Engineer: The target is bacterial small ribosomal subunit protein bS16: MVRIRLRRVGLKGQPSYRVVVADKESPRDGRFLEILGHYNPRTQPAWIELDEPRVYHWLKNGAQPSESVSQIFRSAGLLERYERYQKGEELETLNMEAKAAEALRNINPKTETSQPATKKKSEK

The starting minibinder is: HKLNKKEVELKAFKIAKKIFNRVLKEAKDEELKRRTIELFDLMERKIKGIDPEESERRIDEMLDNSRAILRVYNVMMDQMKRLMKKIEKAQQ

The two are predicted to dock like this:
Amino acid sequence: MVRIRLRRVGLKGQPSYRVVVADKESPRDGRFLEILGHYNPRTQPAWIELDEPRVYHWLKNGAQPSESVSQIFRSAGLLERYERYQKGEELETLNMEAKAAEALRNINPKTETSQPATKKKSEK
Amino acid sequence: HKLNKKEVELKAFKIAKKIFNRVLKEAKDEELKRRTIELFDLMERKIKGIDPEESERRIDEMLDNSRAILRVYNVMMDQMKRLMKKIEKAQQ
Repeated sequence: MVRIRLRRVGLKGQPSYRVVVADKESPRDGRFLEILGHYNPRTQPAWIELDEPRVYHWLKNGAQPSESVSQIFRSAGLLERYERYQKGEELETLNMEAKAAEALRNINPKTETSQPATKKKSEK
Repeated sequence: HKLNKKEVELKAFKIAKKIFNRVLKEAKDEELKRRTIELFDLMERKIKGIDPEESERRIDEMLDNSRAILRVYNVMMDQMKRLMKKIEKAQQ
């Protein structure tokens, strides 16, 4: 059985998490099969970054999210989009919505420390 | 019947904007919503050729003042690029 759970990263007292797929019998700090995203509860609002097409793949194949991961999926809007995916909506359109939601949600860590986000140009 | 490059760009923008707006209306940060709408209006003006240099300057100013708006802009540009490829392929 495969689970989706949080794997702690980050500094002492400053927890940050990877959202990972792992075998049920793997130790909590053991190897994982795939990284599905990142979660930082310290920001306002919390930072949630998910590869939703890969999440849908694992959910469709019976992966079991932990209670904490399920709450993250719900607050990110992923569970609603997954239901639409199961009803036949196109994955590409759902992923575009997911990326839009992520951009609107992921605001306001300290702006000056990240990196040069550069303006993307139209290309031929 | 067949769209030129400018028409393809505008169509891609409108599709991406429509998808983004579905998410935007549920966002709780009203200032971010207002700025995003302003950004999209400027992007549309630039694509249509209505004061494009002024629109570009105002876009650049918004991007310089907000990382959230910069992320929105970059998502829009990525989605537009992909949609433009699909639209052009569908016309072959």

Where do they meet?

Analyst: Binder helices 1, 2 and 4 gather around a target helix bearing Met96, Glu97, Ala100 and Leu104, while helices 3 and 4 meet the target's tail around Lys119. These structures and all binding effects, however plausible, are predictions rather than measurements. Each variant is compared with the working design, the best binder so far, and only an improvement replaces it.

Engineer: True or false: Arg67Glu with Tyr73Glu would boost affinity.

Analyst: False; predicted affinity goes down. On binder helix 4, position 67 trades target Ser114 for a hydrogen bond to target Thr111, and position 73 stops resting against target Lys119. The binder shifts, and helix 3 also loses that lysine. Neither mutation can be blamed alone.

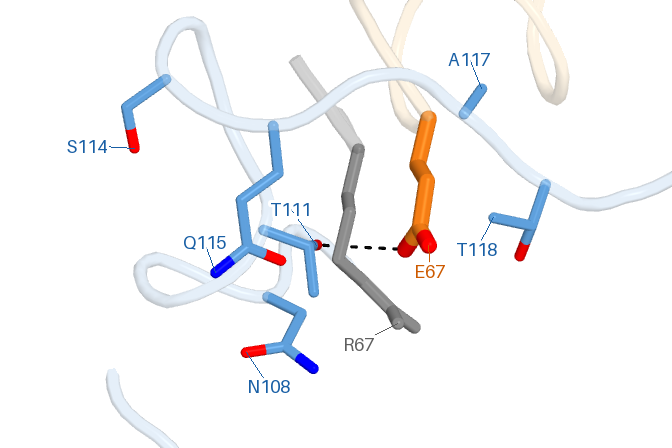
Arg67Glu is shown with the old side chain gray, the new one orange, and target residues including Thr111 and Ser114 blue. Throughout, dashed lines are the polar contacts of just the one model drawn; the text goes by what most predictions agree on, which may be fewer bonds.

Engineer: Tell me whether Glu56Asp leaves binding better or worse.

Analyst: Neither; predicted binding looks about equal. The shorter acid on helix 3 loses the salt bridge to target Lys119, suggesting that this bridge is dispensable.

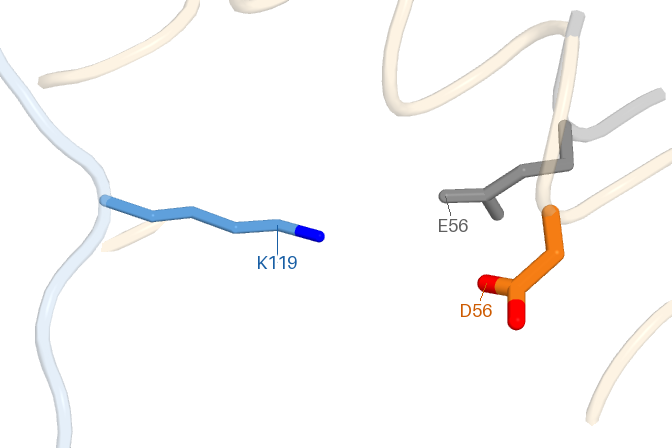
Glu56Asp is shown with target Lys119.

Engineer: Would Leu32Trp be worth keeping?

Analyst: No, modelled binding declines. This helix 2 side chain moves from target Leu104 to Ile107, and binder Phe20 loses Leu104 too. The bulky indole may disrupt the hydrophobic cluster there.

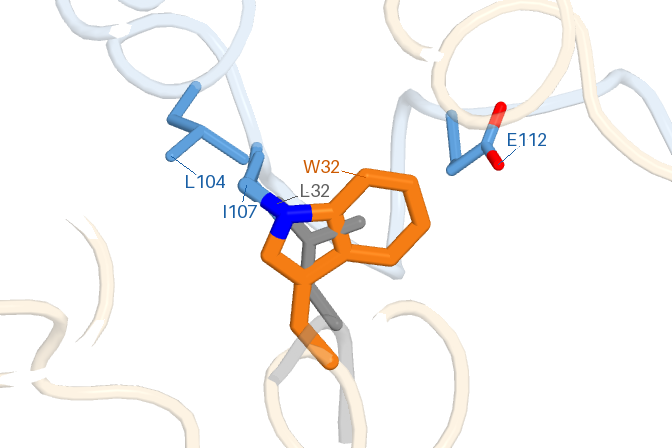
Leu32Trp is shown with target Leu104, Ile107 and Glu112.

Engineer: What does Phe20Lys with Leu63Gln do to affinity?

Analyst: It lowers predicted affinity sharply. Binder Phe20, on helix 1, normally covers target Ala100 and Leu104, and binder Leu63, on helix 3, lies against target Lys119. The variant cannot be placed reliably, so its contacts are unknown, but making both hydrophobic residues polar plausibly spoils the packing.

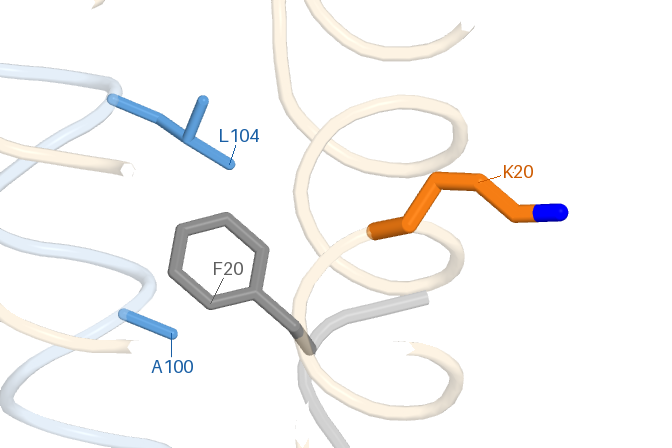
Phe20Lys is overlaid on the earlier pose beside target Ala100 and Leu104.

Engineer: For Ile19Met with Leu24Gln, which way does binding move?

Analyst: Downward, in the prediction. Both helix 1 positions keep their partners: target Met96 and Glu97 for 19, target Leu104 for 24. The contacts don't explain the decline, though a polar amide may suit that leucine poorly.

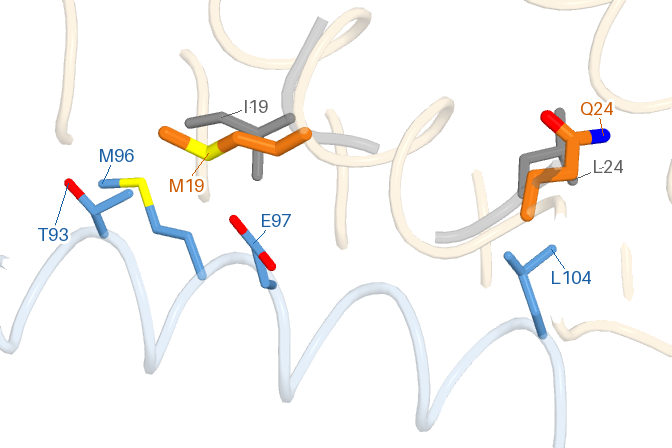
Ile19Met and Leu24Gln are shown with target Met96, Glu97 and Leu104.

Engineer: Does Leu32Phe make a better or a worse binder?

Analyst: Neither; it is expected to stay comparable. Phenylalanine reaches target Ile107 while still holding target Leu104, which may be why it is tolerated where tryptophan is not.

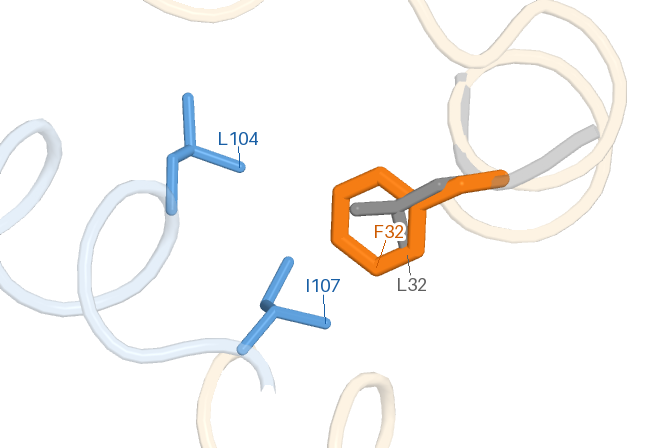
Leu32Phe is shown with target Leu104 and Ile107.

Engineer: True or false: Gln79Trp would raise affinity.

Analyst: False; computed affinity falls. Glutamine on helix 4 hydrogen-bonds to the backbone of target Met96. Tryptophan touches target Met96 and Ala100 but forfeits that bond, and helix 3 loses target Lys119. Extra bulk seems a poor substitute for a well-placed polar group.

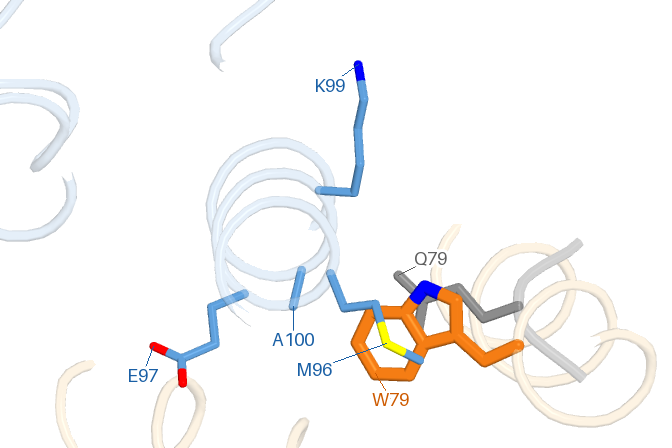
Gln79Trp is shown with target Met96 and Ala100.

Engineer: Is binding better or worse with Asn74Asp and Asp78Glu?

Analyst: Neither; it is predicted to be about equal. On helix 4, position 74 loses hydrogen bonds to the backbone of target Thr118 and Lys120, and position 78 no longer grazes the latter. The binder shifts and helix 3 releases target Lys119, so these tail contacts appear negotiable.

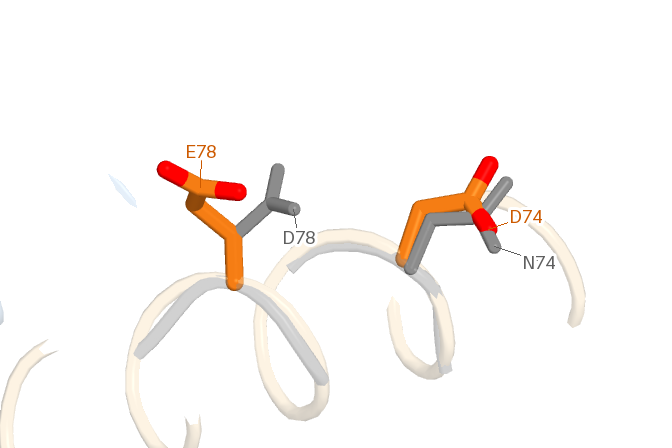
Asn74Asp and Asp78Glu are shown with no target residue near enough to draw.

Engineer: Would Asn74Asp with Lys86Tyr be worth adopting?

Analyst: No, predicted binding declines. The same tail contacts go, but so do the salt bridges from binder Lys86, late in helix 4, to target Glu90 and Glu92. Since the previous variant tolerates Asp74, the lost positive charge is the likelier cause.

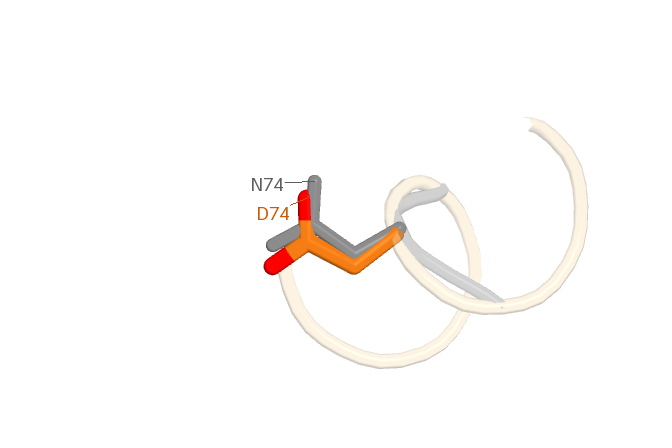
Asn74Asp is shown with no target residue within drawing range.

Engineer: What does Lys86Arg do to affinity?

Analyst: Nothing meaningful; computed affinity holds steady. Arginine preserves the bridges to target Glu90 and Glu92, consistent with charge mattering more than shape here.

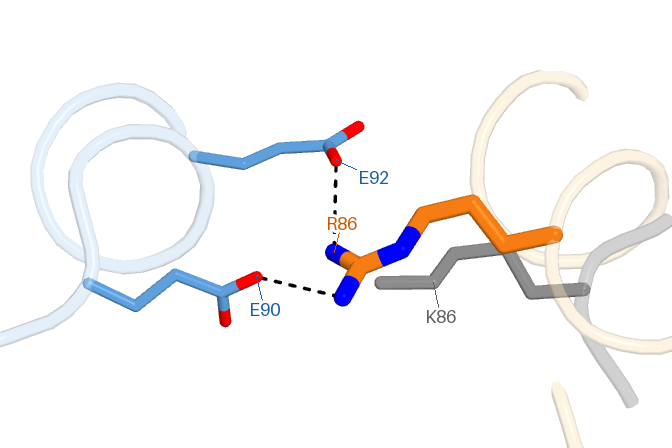
Lys86Arg is shown with target Glu90 and Glu92.

Engineer: Give the direction of any change for Arg71Glu with Asp78Glu.

Analyst: Downward: modelled binding deteriorates. Binder Arg71, on helix 4, skims target Trp47, Ala103 and Asn106, whereas glutamate meets target Ile107. The pose shifts, position 78 leaves target Lys120, and helix 3 leaves target Lys119. Binder Glu78 is tolerated in an earlier pair, so the charge reversal is the stronger suspect.

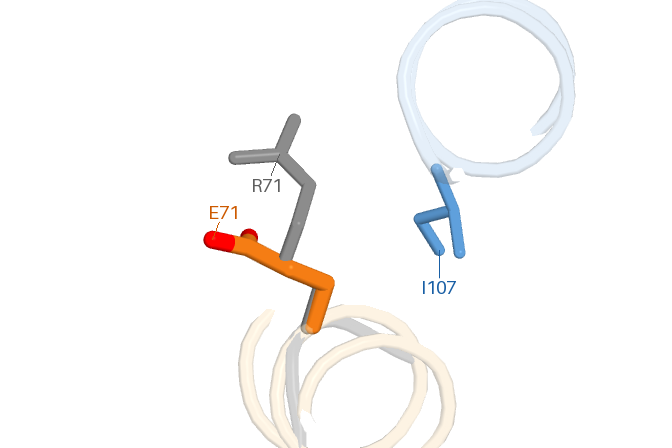
Arg71Glu is shown with target Ile107.

Engineer: Assess whether Val23Ala with Glu26Gln makes a better or a worse binder.

Analyst: A better one, by prediction, and it becomes the working design. Alanine keeps target Ala100 and Ala101 while giving up Glu97; position 26 has no lasting contact either way. Binder Ile19, Arg22 and Ala27 gain packing against target Thr93, Glu97 and Leu104, respectively. A smaller side chain may let helix 1 settle closer, though the mutations aren't tested separately.

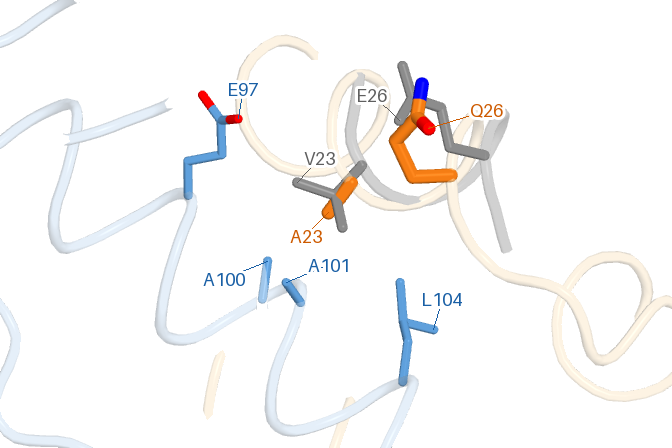
Val23Ala and Glu26Gln are shown with target Glu97, Ala100, Ala101 and Leu104.

Engineer: True or false: Ala23Trp with Leu63Gln would boost affinity.

Analyst: False; predicted affinity plunges, and no dependable pose emerges. Tryptophan probably cannot fit where alanine faces target Ala100 and Ala101. However, Leu63Gln, which replaces a partner of target Lys119, appears in both variants that lose their pose and could be responsible.

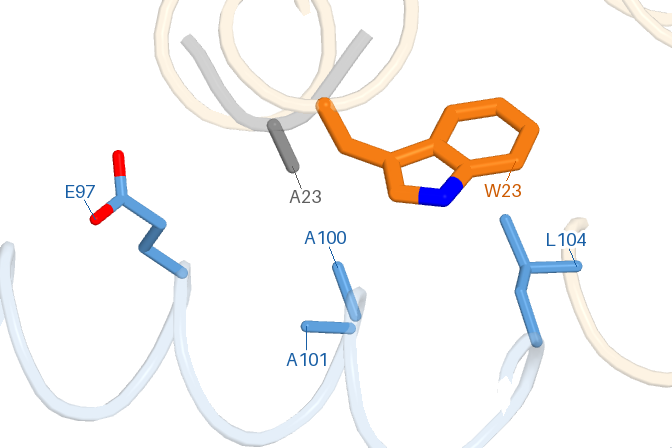
Ala23Trp is shown with target Ala100 and Ala101.

Engineer: Tell me whether Asp29Lys with Leu70Trp binds better or worse.

Analyst: Neither; modelled binding looks similar. Position 29, in a binder loop, firms up a faint contact with target Ile107. Position 70, on helix 4, goes from nestling against target Ala117 and Lys119 to brushing Thr118 and Lys119. Gain and loss may cancel.

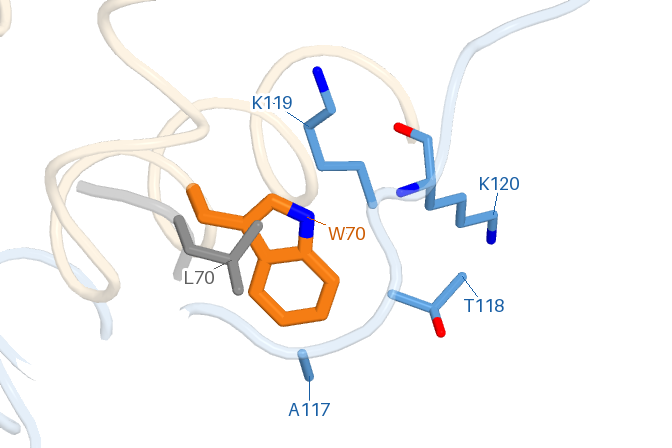
Leu70Trp is shown with target Ala117, Thr118 and Lys119.

Engineer: Would Lys86Arg be worth keeping on this working design?

Analyst: Not especially; predicted binding barely changes. Arginine again bridges target Glu90 and Glu92, and its added packing against the latter brings no evident benefit. Lysine stays.

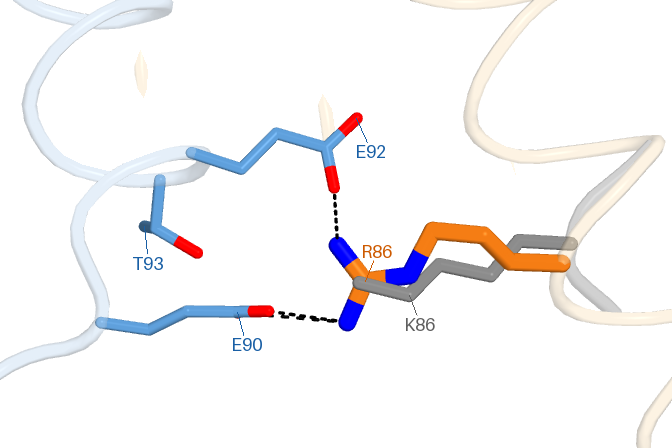
Lys86Arg is shown with target Glu90, Glu92 and Thr93.

Engineer: What does Glu9Asn do to affinity?

Analyst: Nothing meaningful is predicted. This helix 1 glutamate only grazes target Ser122, and asparagine finds no stable partner, so little seems at stake.

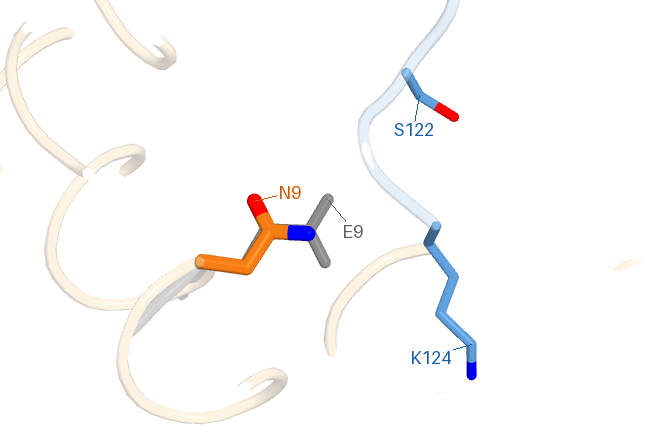
Glu9Asn is shown with target Ser122 and Lys124.

Engineer: Which way does Arg82Leu move binding?

Analyst: Upward: computed binding improves, and the mutation is carried forward. Both side chains lie against target Met96 from helix 4. Leucine probably suits the nonpolar methionine better, covering it without bringing a charge along.

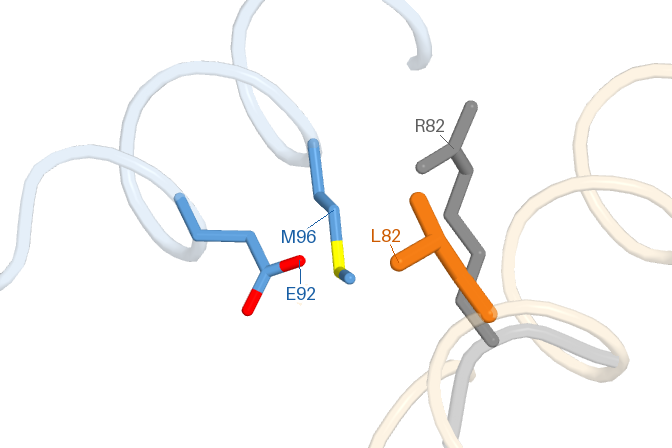
Arg82Leu is shown with target Glu92 and Met96.

Engineer: Does Arg67His with Arg71Tyr make a better or a worse binder?

Analyst: A far worse one, as modelled. Position 67 loses light contact with target Thr113 and Ser114, while position 71 stays against target Ala103. Such small changes don't explain the drop, although removing two positive charges from helix 4 may matter.

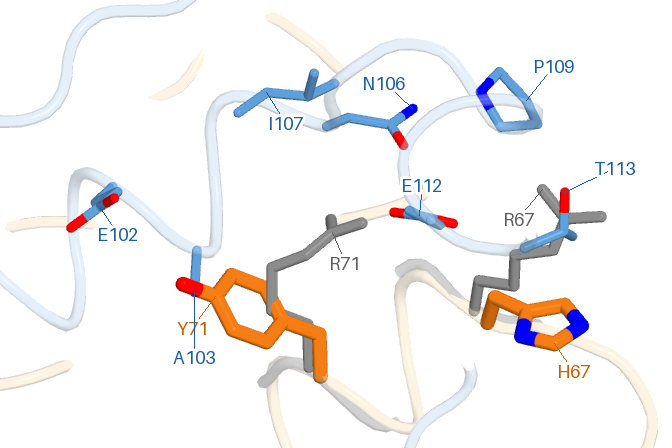
Arg67His and Arg71Tyr are shown with target Glu102, Ala103, Glu112 and Thr113.

Engineer: True or false: Phe20Trp with Asp64Asn would raise affinity.

Analyst: True, predicted affinity goes up, and both are kept. Tryptophan retains target Ala100 and Leu104, and binder Thr36 joins in against that leucine, though binder Asp29 and Leu32 lose target Asn106. Position 64, on helix 3, goes from no contact to brushing target Pro116. The larger ring may cover the hydrophobic patch more fully, but neither mutation is isolated.

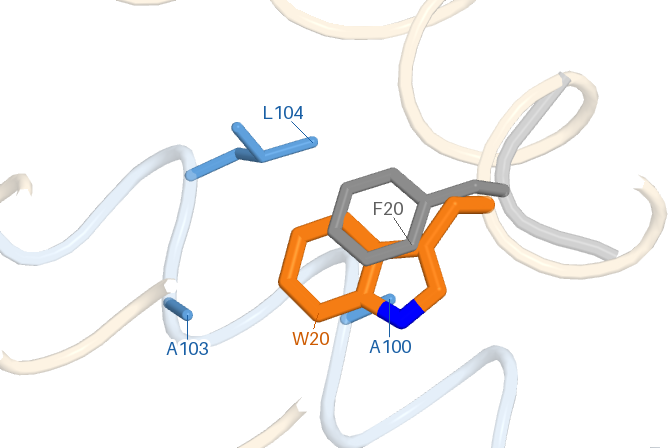
Phe20Trp is shown with target Ala100, Ala103 and Leu104.

Engineer: Which design is best overall?

Analyst: The one carrying Phe20Trp, Val23Ala, Glu26Gln, Asp64Asn and Arg82Leu, which has a confidently modelled interface and is predicted to bind far better than the start: HKLNKKEVELKAFKIAKKIWNRALKQAKDEELKRRTIELFDLMERKIKGIDPEESERRIDEMLNNSRAILRVYNVMMDQMKLLMKKIEKAQQ

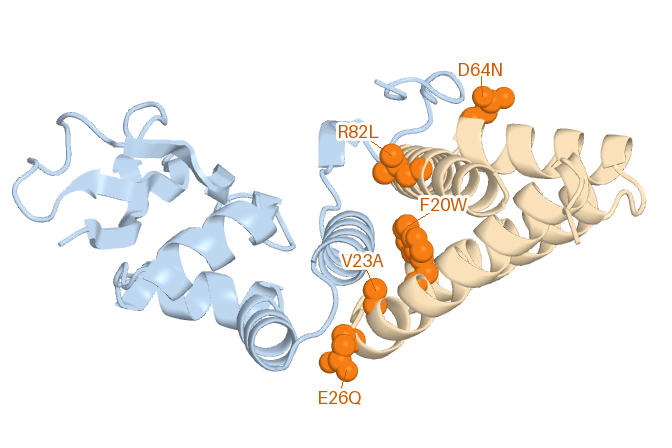
The final complex is shown with the target pale blue, the binder pale orange and the mutated side chains as orange spheres.

Engineer: What does this target want from a binder?

Analyst: The predictions favor close, nonpolar packing along the target helix from Met96 to Leu104. On the binder, that means a large aromatic at 20, a small residue at 23, leucine at 82, and leucine or phenylalanine at 32. Around this core, they favor glutamine at 79 for its backbone hydrogen bond, and lysine or arginine at 86 for target Glu90 and Glu92. Several polar contacts with the target's tail appear expendable.

They argue against tryptophan at binder positions 32 and 79. Less certainly, because the evidence comes from paired mutations, they discourage bulk at 23, polar residues at 20, 24 or 63, and replacing the arginines at 67 and 71.